A nanobody against a Noviherbaspirillum hemerythrin-like protein

The nanobody covers a mostly helical surface of a hemerythrin-like metal-binding domain protein from Noviherbaspirillum. Alanine, leucine and aromatic side chains make up one part of this surface, while glutamates, an arginine and a short loop make up another.

Target sequence: MCITLTPDSTTLGIAFMDDAHDALHRKLDQFSALSDDAFASAFEELIENVRAHFAEEEQAMQAIDFAGTSCHRGQHVQALSALHHALQRIREGAIAEGREVIGLFSQWLNFHIGSMDAMLALVMRDVQAEKASCVAA

Starting nanobody: QVQLVESGGGLVQPGGSLRLSCAASGSISKIAIMGWYRQAPGEQRESVASMTSRGKTYYADSVKGRFTISRDNAKNTVALQMNSLKPEDTAVYYCHALRFSPQSLGYYWGQGTQVTVSS

Computed backbone of the complex, before any changes:
Amino acid sequence: MCITLTPDSTTLGIAFMDDAHDALHRKLDQFSALSDDAFASAFEELIENVRAHFAEEEQAMQAIDFAGTSCHRGQHVQALSALHHALQRIREGAIAEGREVIGLFSQWLNFHIGSMDAMLALVMRDVQAEKASCVAA
Amino acid sequence: QVQLVESGGGLVQPGGSLRLSCAASGSISKIAIMGWYRQAPGEQRESVASMTSRGKTYYADSVKGRFTISRDNAKNTVALQMNSLKPEDTAVYYCHALRFSPQSLGYYWGQGTQVTVSS
């Protein structure tokens, strides 16, 4: 008997991040069932959701003067650039490329959450704990 | 880093053939989508042919039946066999690739190779 490990190993304990990551995963899961006709519109919505979430993370990084901001933002820029190019390919009729990009982006996102976002979340929790200690004093 | 190196361009007469090749070099990584764009003087760059990692192909209407894309995943190379060439095929041909690694998801471009079809 194989026992599947739960809960989700990508849960970070920062509400806005966990909620956005869950919503992105649910949206990504929907793409396999989409017709070619609906694919471009859904992909464009995905890009906006990703951009908005990355902007929220970047605001949080700025608010705590996060040391890893440059590297973290660099990954965001590169991923968004790849998604925008893929949307252009989809609108040009190369839908199969778009479908492969969805799978690759999903894999990249899981790694990004477990590495870059996890490090950000760890520092955010430390900053929050420091503020709570100061208030109690 | 990924570097894409094109070869096989040149001068050919109408009705002739050329085979373009593109090799990806650099860090070991998954190369997912490989393909070719072209740009003629004064025109926008257009997609010519591409292939996904699972072998699904795309061809521009202007080249269907004349051009064939193939790839060798073991060597990280893609080739474009161009038959029945026409003056309208004259352009700089660019290799492109989508690369995935844990830290990077991005499209990469070669520097281009000139194809000239002239009588």

Numbering is sequential along each chain and follows no antibody scheme. Residues belong to the binder unless marked as the target's. At the start, CDR2 hydrogen-bonds to target E97 and E100, and CDR3 lies across target A82, H85, L104, F105, W108 and F111.

All structures and binding outcomes here are computational estimates, and none has been measured. Each variant is made from and compared with the reference, meaning the best design so far.

1. T52→L/Q103→M. T52 in CDR2 rests against target A96 and E97, and Q103 in CDR3 against target F111. The pair is predicted to weaken binding greatly and is dropped. L52 keeps the same neighbours, M103 only grazes the target, and Y58 loses target G93. Leucine may be too bulky or nonpolar for this acidic patch, though the lost packing at 103 could also matter.

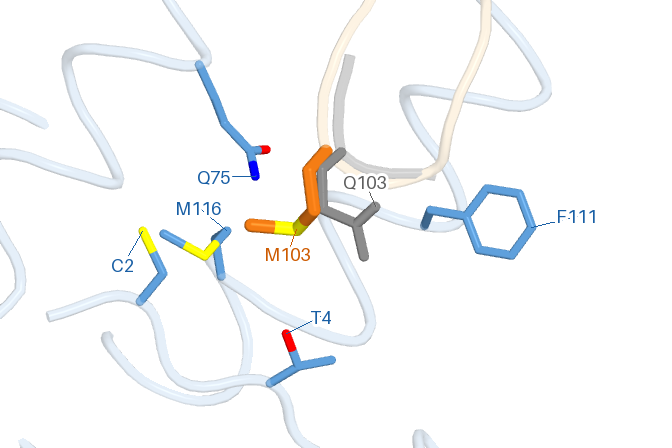
Q103→M near target Q75, F111 and M116, with the old side chain gray, the new one orange and target residues blue. Here and below, any dashes link polar atoms that lie close in one sampled model; the description keeps to bonds found in a majority of the models.

2. S50→R/S53→T. Both CDR2 serines form hydrogen bonds, S50 to target E97 and S53 to target E100. Predicted binding is much weaker, so the reference stays. The variant cannot be placed reliably on the target. Although arginine complements glutamate in charge, it may not fit where a serine already reaches its partner.

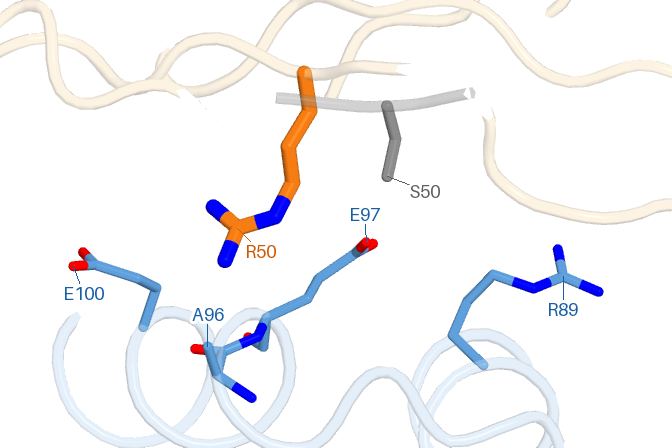
S50→R with target R89, A96, E97 and E100.

3. T52→M/L98→F. T52 touches target A96 and E97, while L98 in CDR3 brushes target V101 and L104. These replacements are predicted to weaken binding sharply, and neither is kept. M52 adds target E100, F98 meets target A82, and CDR1 gains some packing. The added contacts do not explain the loss, but this is another poor result with a larger, nonpolar residue at 52.

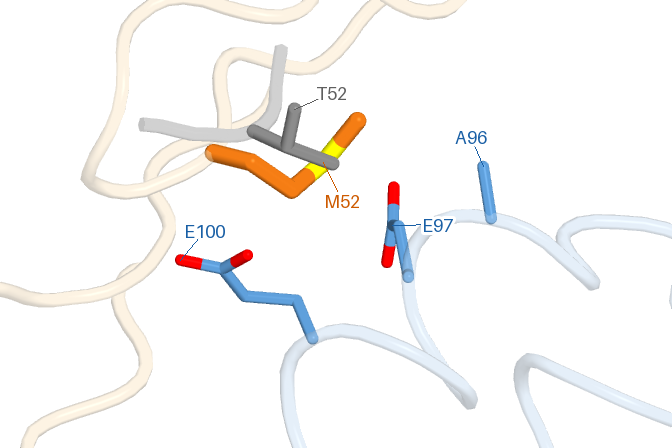
T52→M beside target A96, E97 and E100.

4. I33→L/Y108→G. I33 in CDR1 lies against target E97, and Y108 in CDR3 lightly touches target Q78. The variant is predicted to weaken binding and is set aside. L33 still meets target E97, but G108 has no stable contact, Y58 leaves target G93 and L105 leaves target A82. A more flexible CDR3 or a different branch shape at 33 may shift how the binder sits.

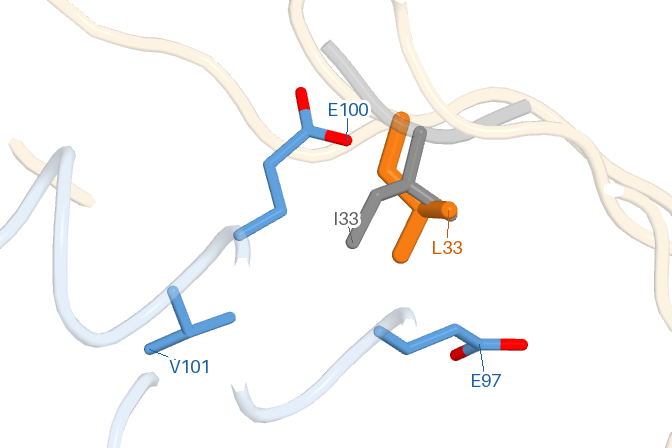
I33→L with target E97, E100 and V101.

5. L105→F. This CDR3 leucine sits among target A82, F105 and W108. The replacement is predicted to strengthen binding, and the variant becomes the reference. Binder F105 retains those neighbours and also reaches target A79 and L104. As the only change, it earns the credit, probably because its broad, nonpolar ring fills the hydrophobic pocket more fully.

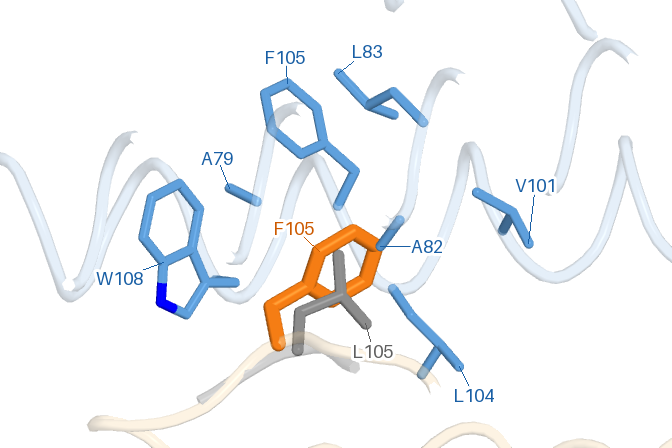
Binder L105→F among target A79, A82, L104, F105 and W108.

6. S101→G/F105→W. S101 in CDR3 skims target W108, and binder F105 occupies the hydrophobic pocket. Binding is predicted to weaken, leaving the reference in place. W105 gains target V101 but loses target A79. The P102 backbone bonds to target W108, while S104 and Y108 lose hydrogen bonds to target Q78, as does the S53 backbone to target E100. The larger ring or the more flexible loop may displace these polar contacts.

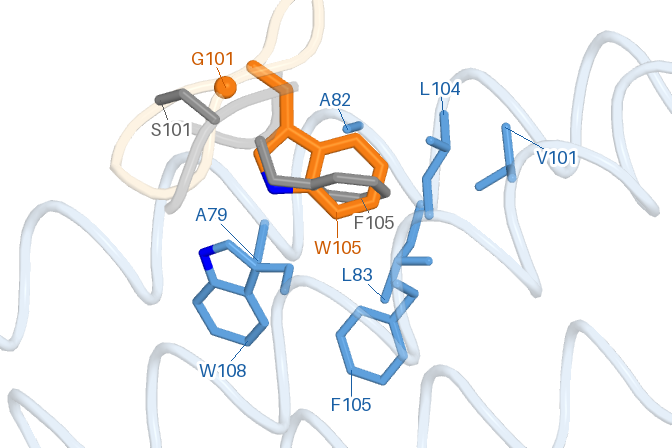
Binder F105→W/S101→G with target A79, A82, V101, F105 and W108.

7. I33→K/F105→V. I33 contacts target E97, and binder F105 spans the pocket from target A79 to W108. A large weakening of binding is predicted, and the pair is discarded. No dependable bound arrangement emerges. Valine is plausibly too short for the pocket, and any attraction between lysine and the nearby glutamates appears not to compensate.

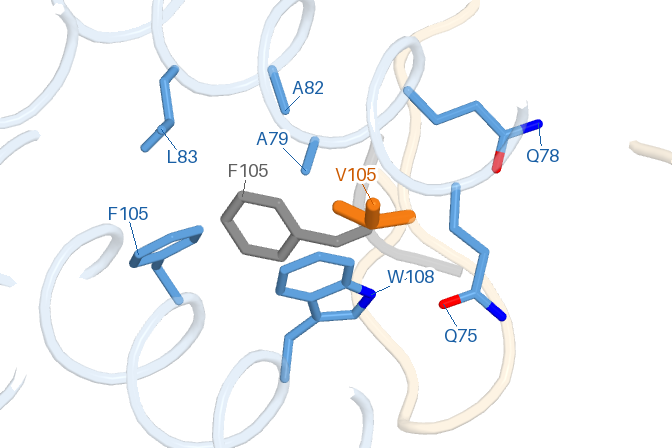
Binder F105→V with target A79, A82, L83, F105 and W108.

8. K56→T/F100→V. K56 in CDR2 leans on target A96, and F100 in CDR3 on target L104, Q107 and W108. Together the replacements are predicted to strengthen binding, and both enter the reference. T56 keeps target A96, while V100 retains only target L104. The contacts do not account for the gain. Smaller, β-branched residues might let the loops settle more easily, but neither is tested alone.

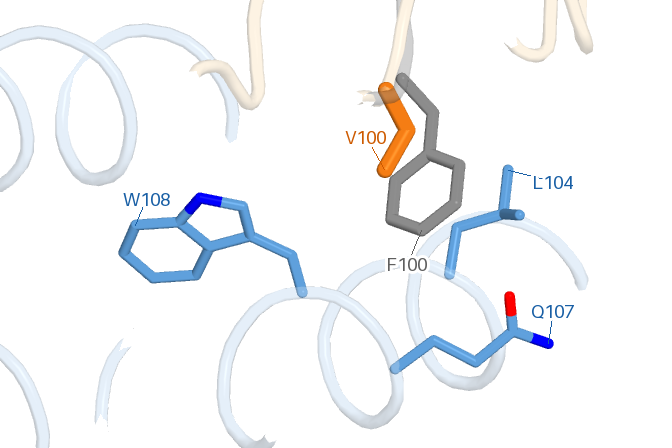
F100→V next to target L104, Q107 and W108.

9. S53→G/Y107→V. S53 bonds to target E100 through both backbone and side chain, and Y107 in CDR3 covers target A82 and H85. This combination is predicted to weaken binding and is not retained. G53 keeps only the backbone bond, V107 touches the same residues as the tyrosine, and the Q103 backbone gains a bond to target Q75. The missing serine hydroxyl or the smaller surface at 107 could be responsible.

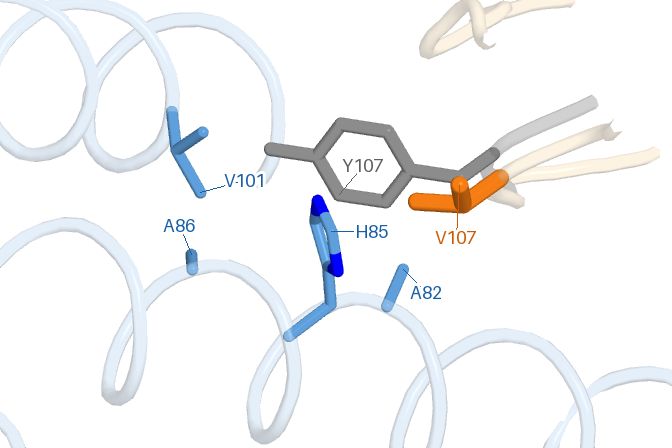
Y107→V with target A82, H85, A86 and V101.

10. A32→P/F105→A. A32 in CDR1 makes faint contact with target E100 and L104, while binder F105 fills its pocket, now touching target L83 too. Predicted binding falls steeply, and the reference holds. P32 has no lasting contact, and A105 meets only target Q78. Framework Y37 moves from target H85 to R89 and E92, and S104 loses its bond to target Q78. Emptying the pocket is a likely cause, though proline may also distort CDR1.

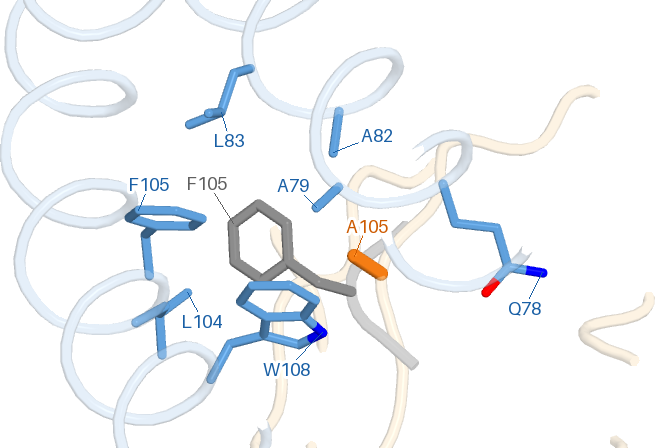
Binder F105→A with target Q78, A82, L104, F105 and W108.

11. A32→F/I33→A. A32 is just within reach of target E100 and L104, and I33 rests on target E97. The replacements are predicted to weaken binding severely and are dropped. With the bound position uncertain, no new contacts can be assigned. Phenylalanine may crowd the target helix, while alanine may remove useful packing.

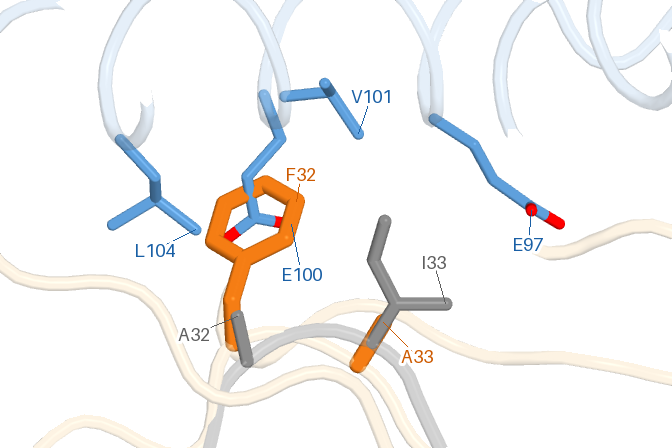
A32→F/I33→A laid onto the reference's pose, near target E97, E100, V101 and L104.

12. G106→Y/Y107→H. G106 in CDR3 grazes target Q78 and A82, and Y107 lies over target A82 and H85. The prediction is much weaker binding, so neither replacement carries forward. Y106 finds no steady partner, and H107 keeps only target H85. Y37 stops packing against that histidine, binder F105 loses target A79, and Y108 loses its bond to target Q78. The loop may need glycine's small size or backbone freedom to seat its aromatic residues.

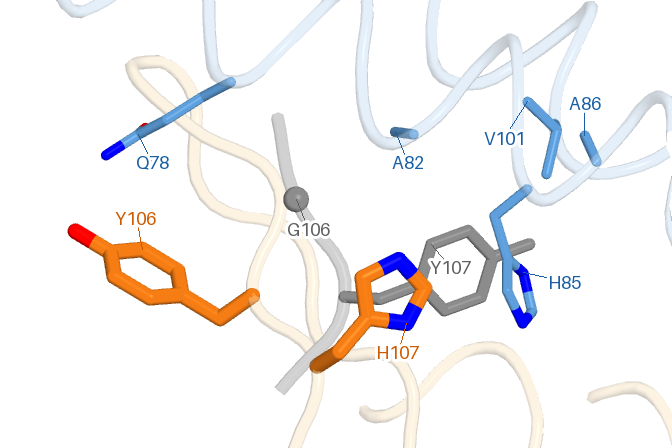
G106→Y/Y107→H with target Q78, A82 and H85.

13. Q103→L. In the current reference, Q103 only brushes target Q75, Q78 and W108. Predicted binding is essentially unchanged, and glutamine stays. L103 lightly touches target Q75, W108 and F111, and binder F105 adds target V101. Position 103 seems too peripheral here for a hydrophobic side chain to bury much surface.

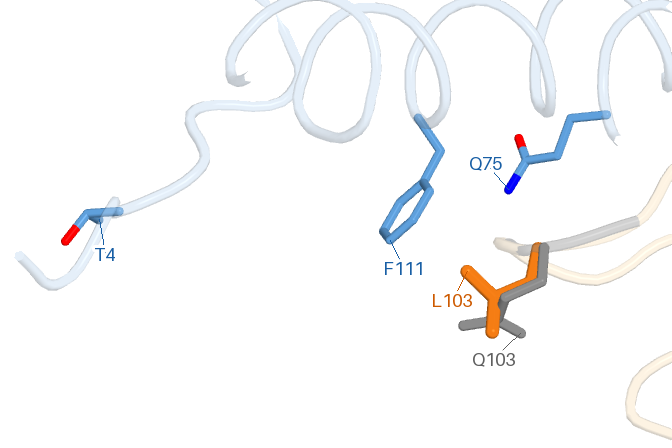
Q103→L near target T4, Q75 and F111.

14. R99→A/S104→T. In CDR3, R99 has no consistent target contact, and S104 hydrogen-bonds to target Q78. The pair is predicted to strengthen binding and becomes part of the reference. A99 likewise has no partner, T104 merely skims target Q78 and W108, and Y58 gains a hydrogen bond to the backbone of target I95. The local contacts offer no explanation, so the benefit may come indirectly through loop shape.

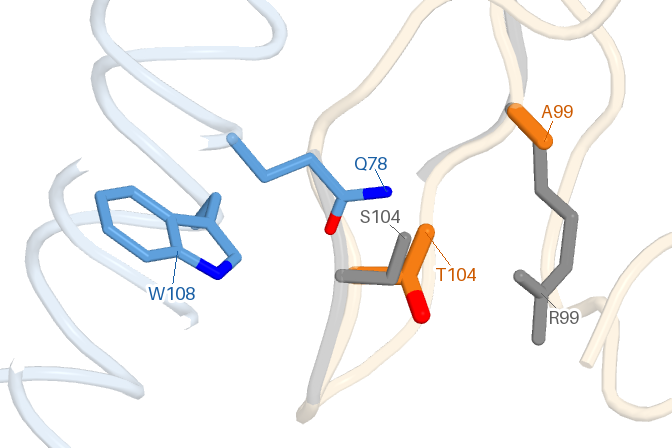
R99→A/S104→T with target Q78 and W108.

15. I33→R/F105→Y. I33 sits against target E97, and binder F105 among target A79, A82, L83, L104, F105 and W108. Binding is predicted to weaken greatly, and the reference is retained. The variant has no reliable placement. Tyrosine would bring a hydroxyl into a nonpolar pocket, and arginine may be too long at 33, but their effects cannot be separated.

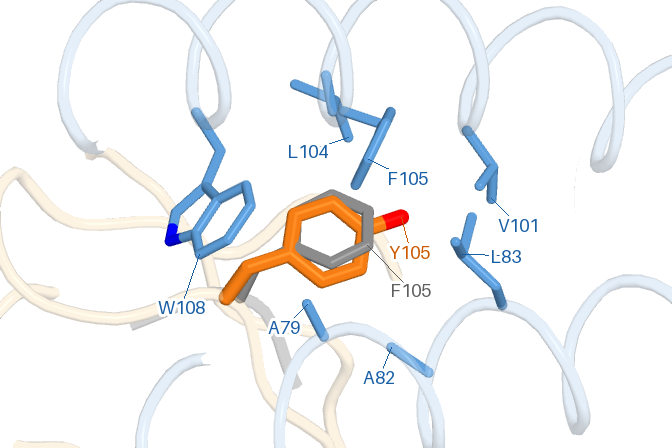
Binder F105→Y among target A79, A82, L83, L104, F105 and W108.

16. K30→L/T52→S. K30 in CDR1 lies against target L104, and T52 against target A96 and E97. This variant is predicted to strengthen binding and takes over as the reference. S52 hydrogen-bonds to target E100, and R54 packs against that glutamate, although A32 and the S53 backbone lose their contacts with it. L30 only grazes target L104, which A32 now rests on, and Y37 switches its hydrogen bond from target H85 to R89. A small hydroxyl-bearing residue plausibly suits 52, consistent with variants 1 and 3, but L30 may contribute.

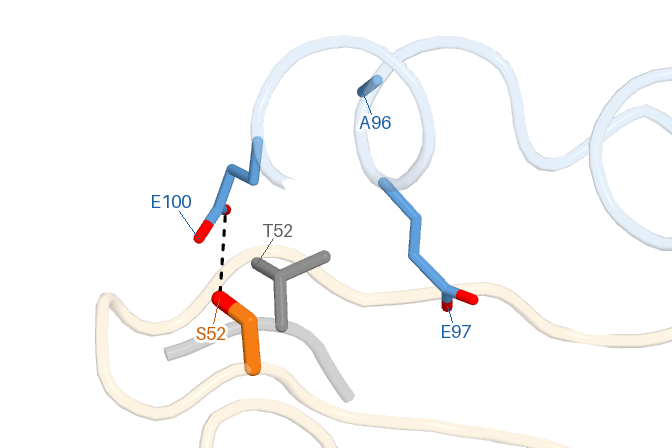
T52→S beside target A96, E97 and E100.

17. A32→G/Y108→L. A32 touches target L104, and Y108 hydrogen-bonds to target Q78. The replacements are predicted to weaken binding sharply and are discarded. G32 makes only faint contact, and L108 none that persists. S52, R54 and T56 all lose target E100, although the backbones of I33 and S53 gain bonds to it. Alanine's methyl group may help position CDR1 and CDR2, and leucine cannot replace tyrosine's hydrogen bond.

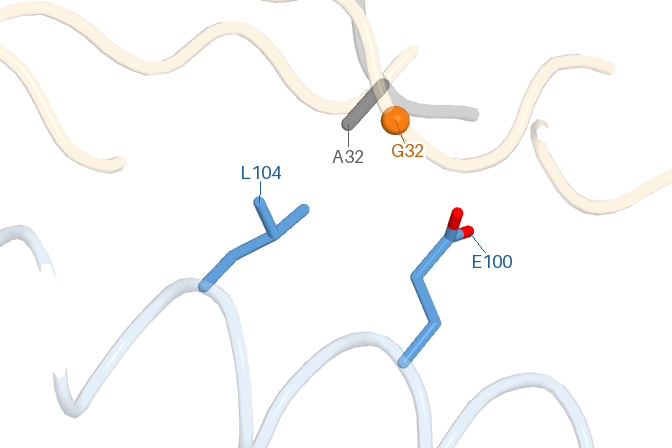
A32→G with target E100 and L104.

18. F105→M/Y108→L. Binder F105 fills the pocket, and both its backbone and Y108 bond to target Q78. Weaker binding is predicted, so the reference stands. M105 keeps target L104, F105 and W108 but loses target A79, A82 and L83, and both hydrogen bonds disappear. Methionine appears to cover only one side of the pocket, though L108 may share the blame.

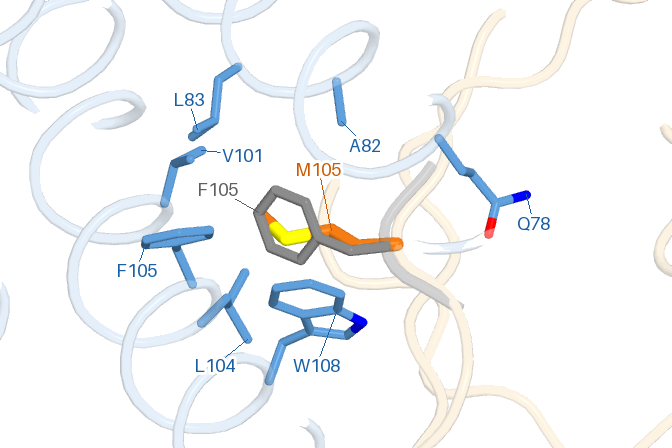
Binder F105→M with target Q78, A82, L83, L104, F105 and W108.

The best design overall is variant 16, which carries K30→L/T52→S/K56→T/R99→A/F100→V/S104→T/L105→F. It is predicted to bind much more strongly than the starting nanobody, and its interface is modelled with confidence.

Final nanobody: QVQLVESGGGLVQPGGSLRLSCAASGSISLIAIMGWYRQAPGEQRESVASMSSRGTTYYADSVKGRFTISRDNAKNTVALQMNSLKPEDTAVYYCHALAVSPQTFGYYWGQGTQVTVSS

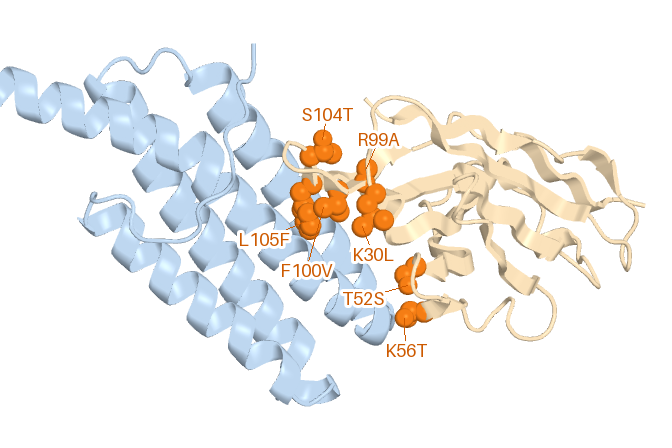
The whole final complex, with the target pale blue, the binder pale orange and side chains that differ from the start as orange spheres.

Against this target, the predictions favor phenylalanine at binder position 105, filling the pocket formed by target A79, A82, L83, L104, F105 and W108. This is the only gain traced to a single replacement. Around it, they favor keeping G106, with Y107 on target A82 and H85 and Y108 bonded to target Q78. P102 covers target F111, while framework Y37, S47 and W109 engage the patch at target H85 and R89, although these binder positions are never varied.

At target E97 and E100, the predictions favor small hydrogen-bonding side chains in CDR2, namely S50, S52 and T56. Nearby, they favor compact nonpolar residues in CDR1, with A32 on target L104 and I33 on target E97.

The evidence on what to avoid comes from paired replacements and is less certain. The predictions disfavor long positive residues at 33 or 50 despite the neighbouring glutamates, larger nonpolar residues at 52, and glycine, proline or phenylalanine at 32. At 105, they disfavor side chains smaller, larger or more polar than phenylalanine.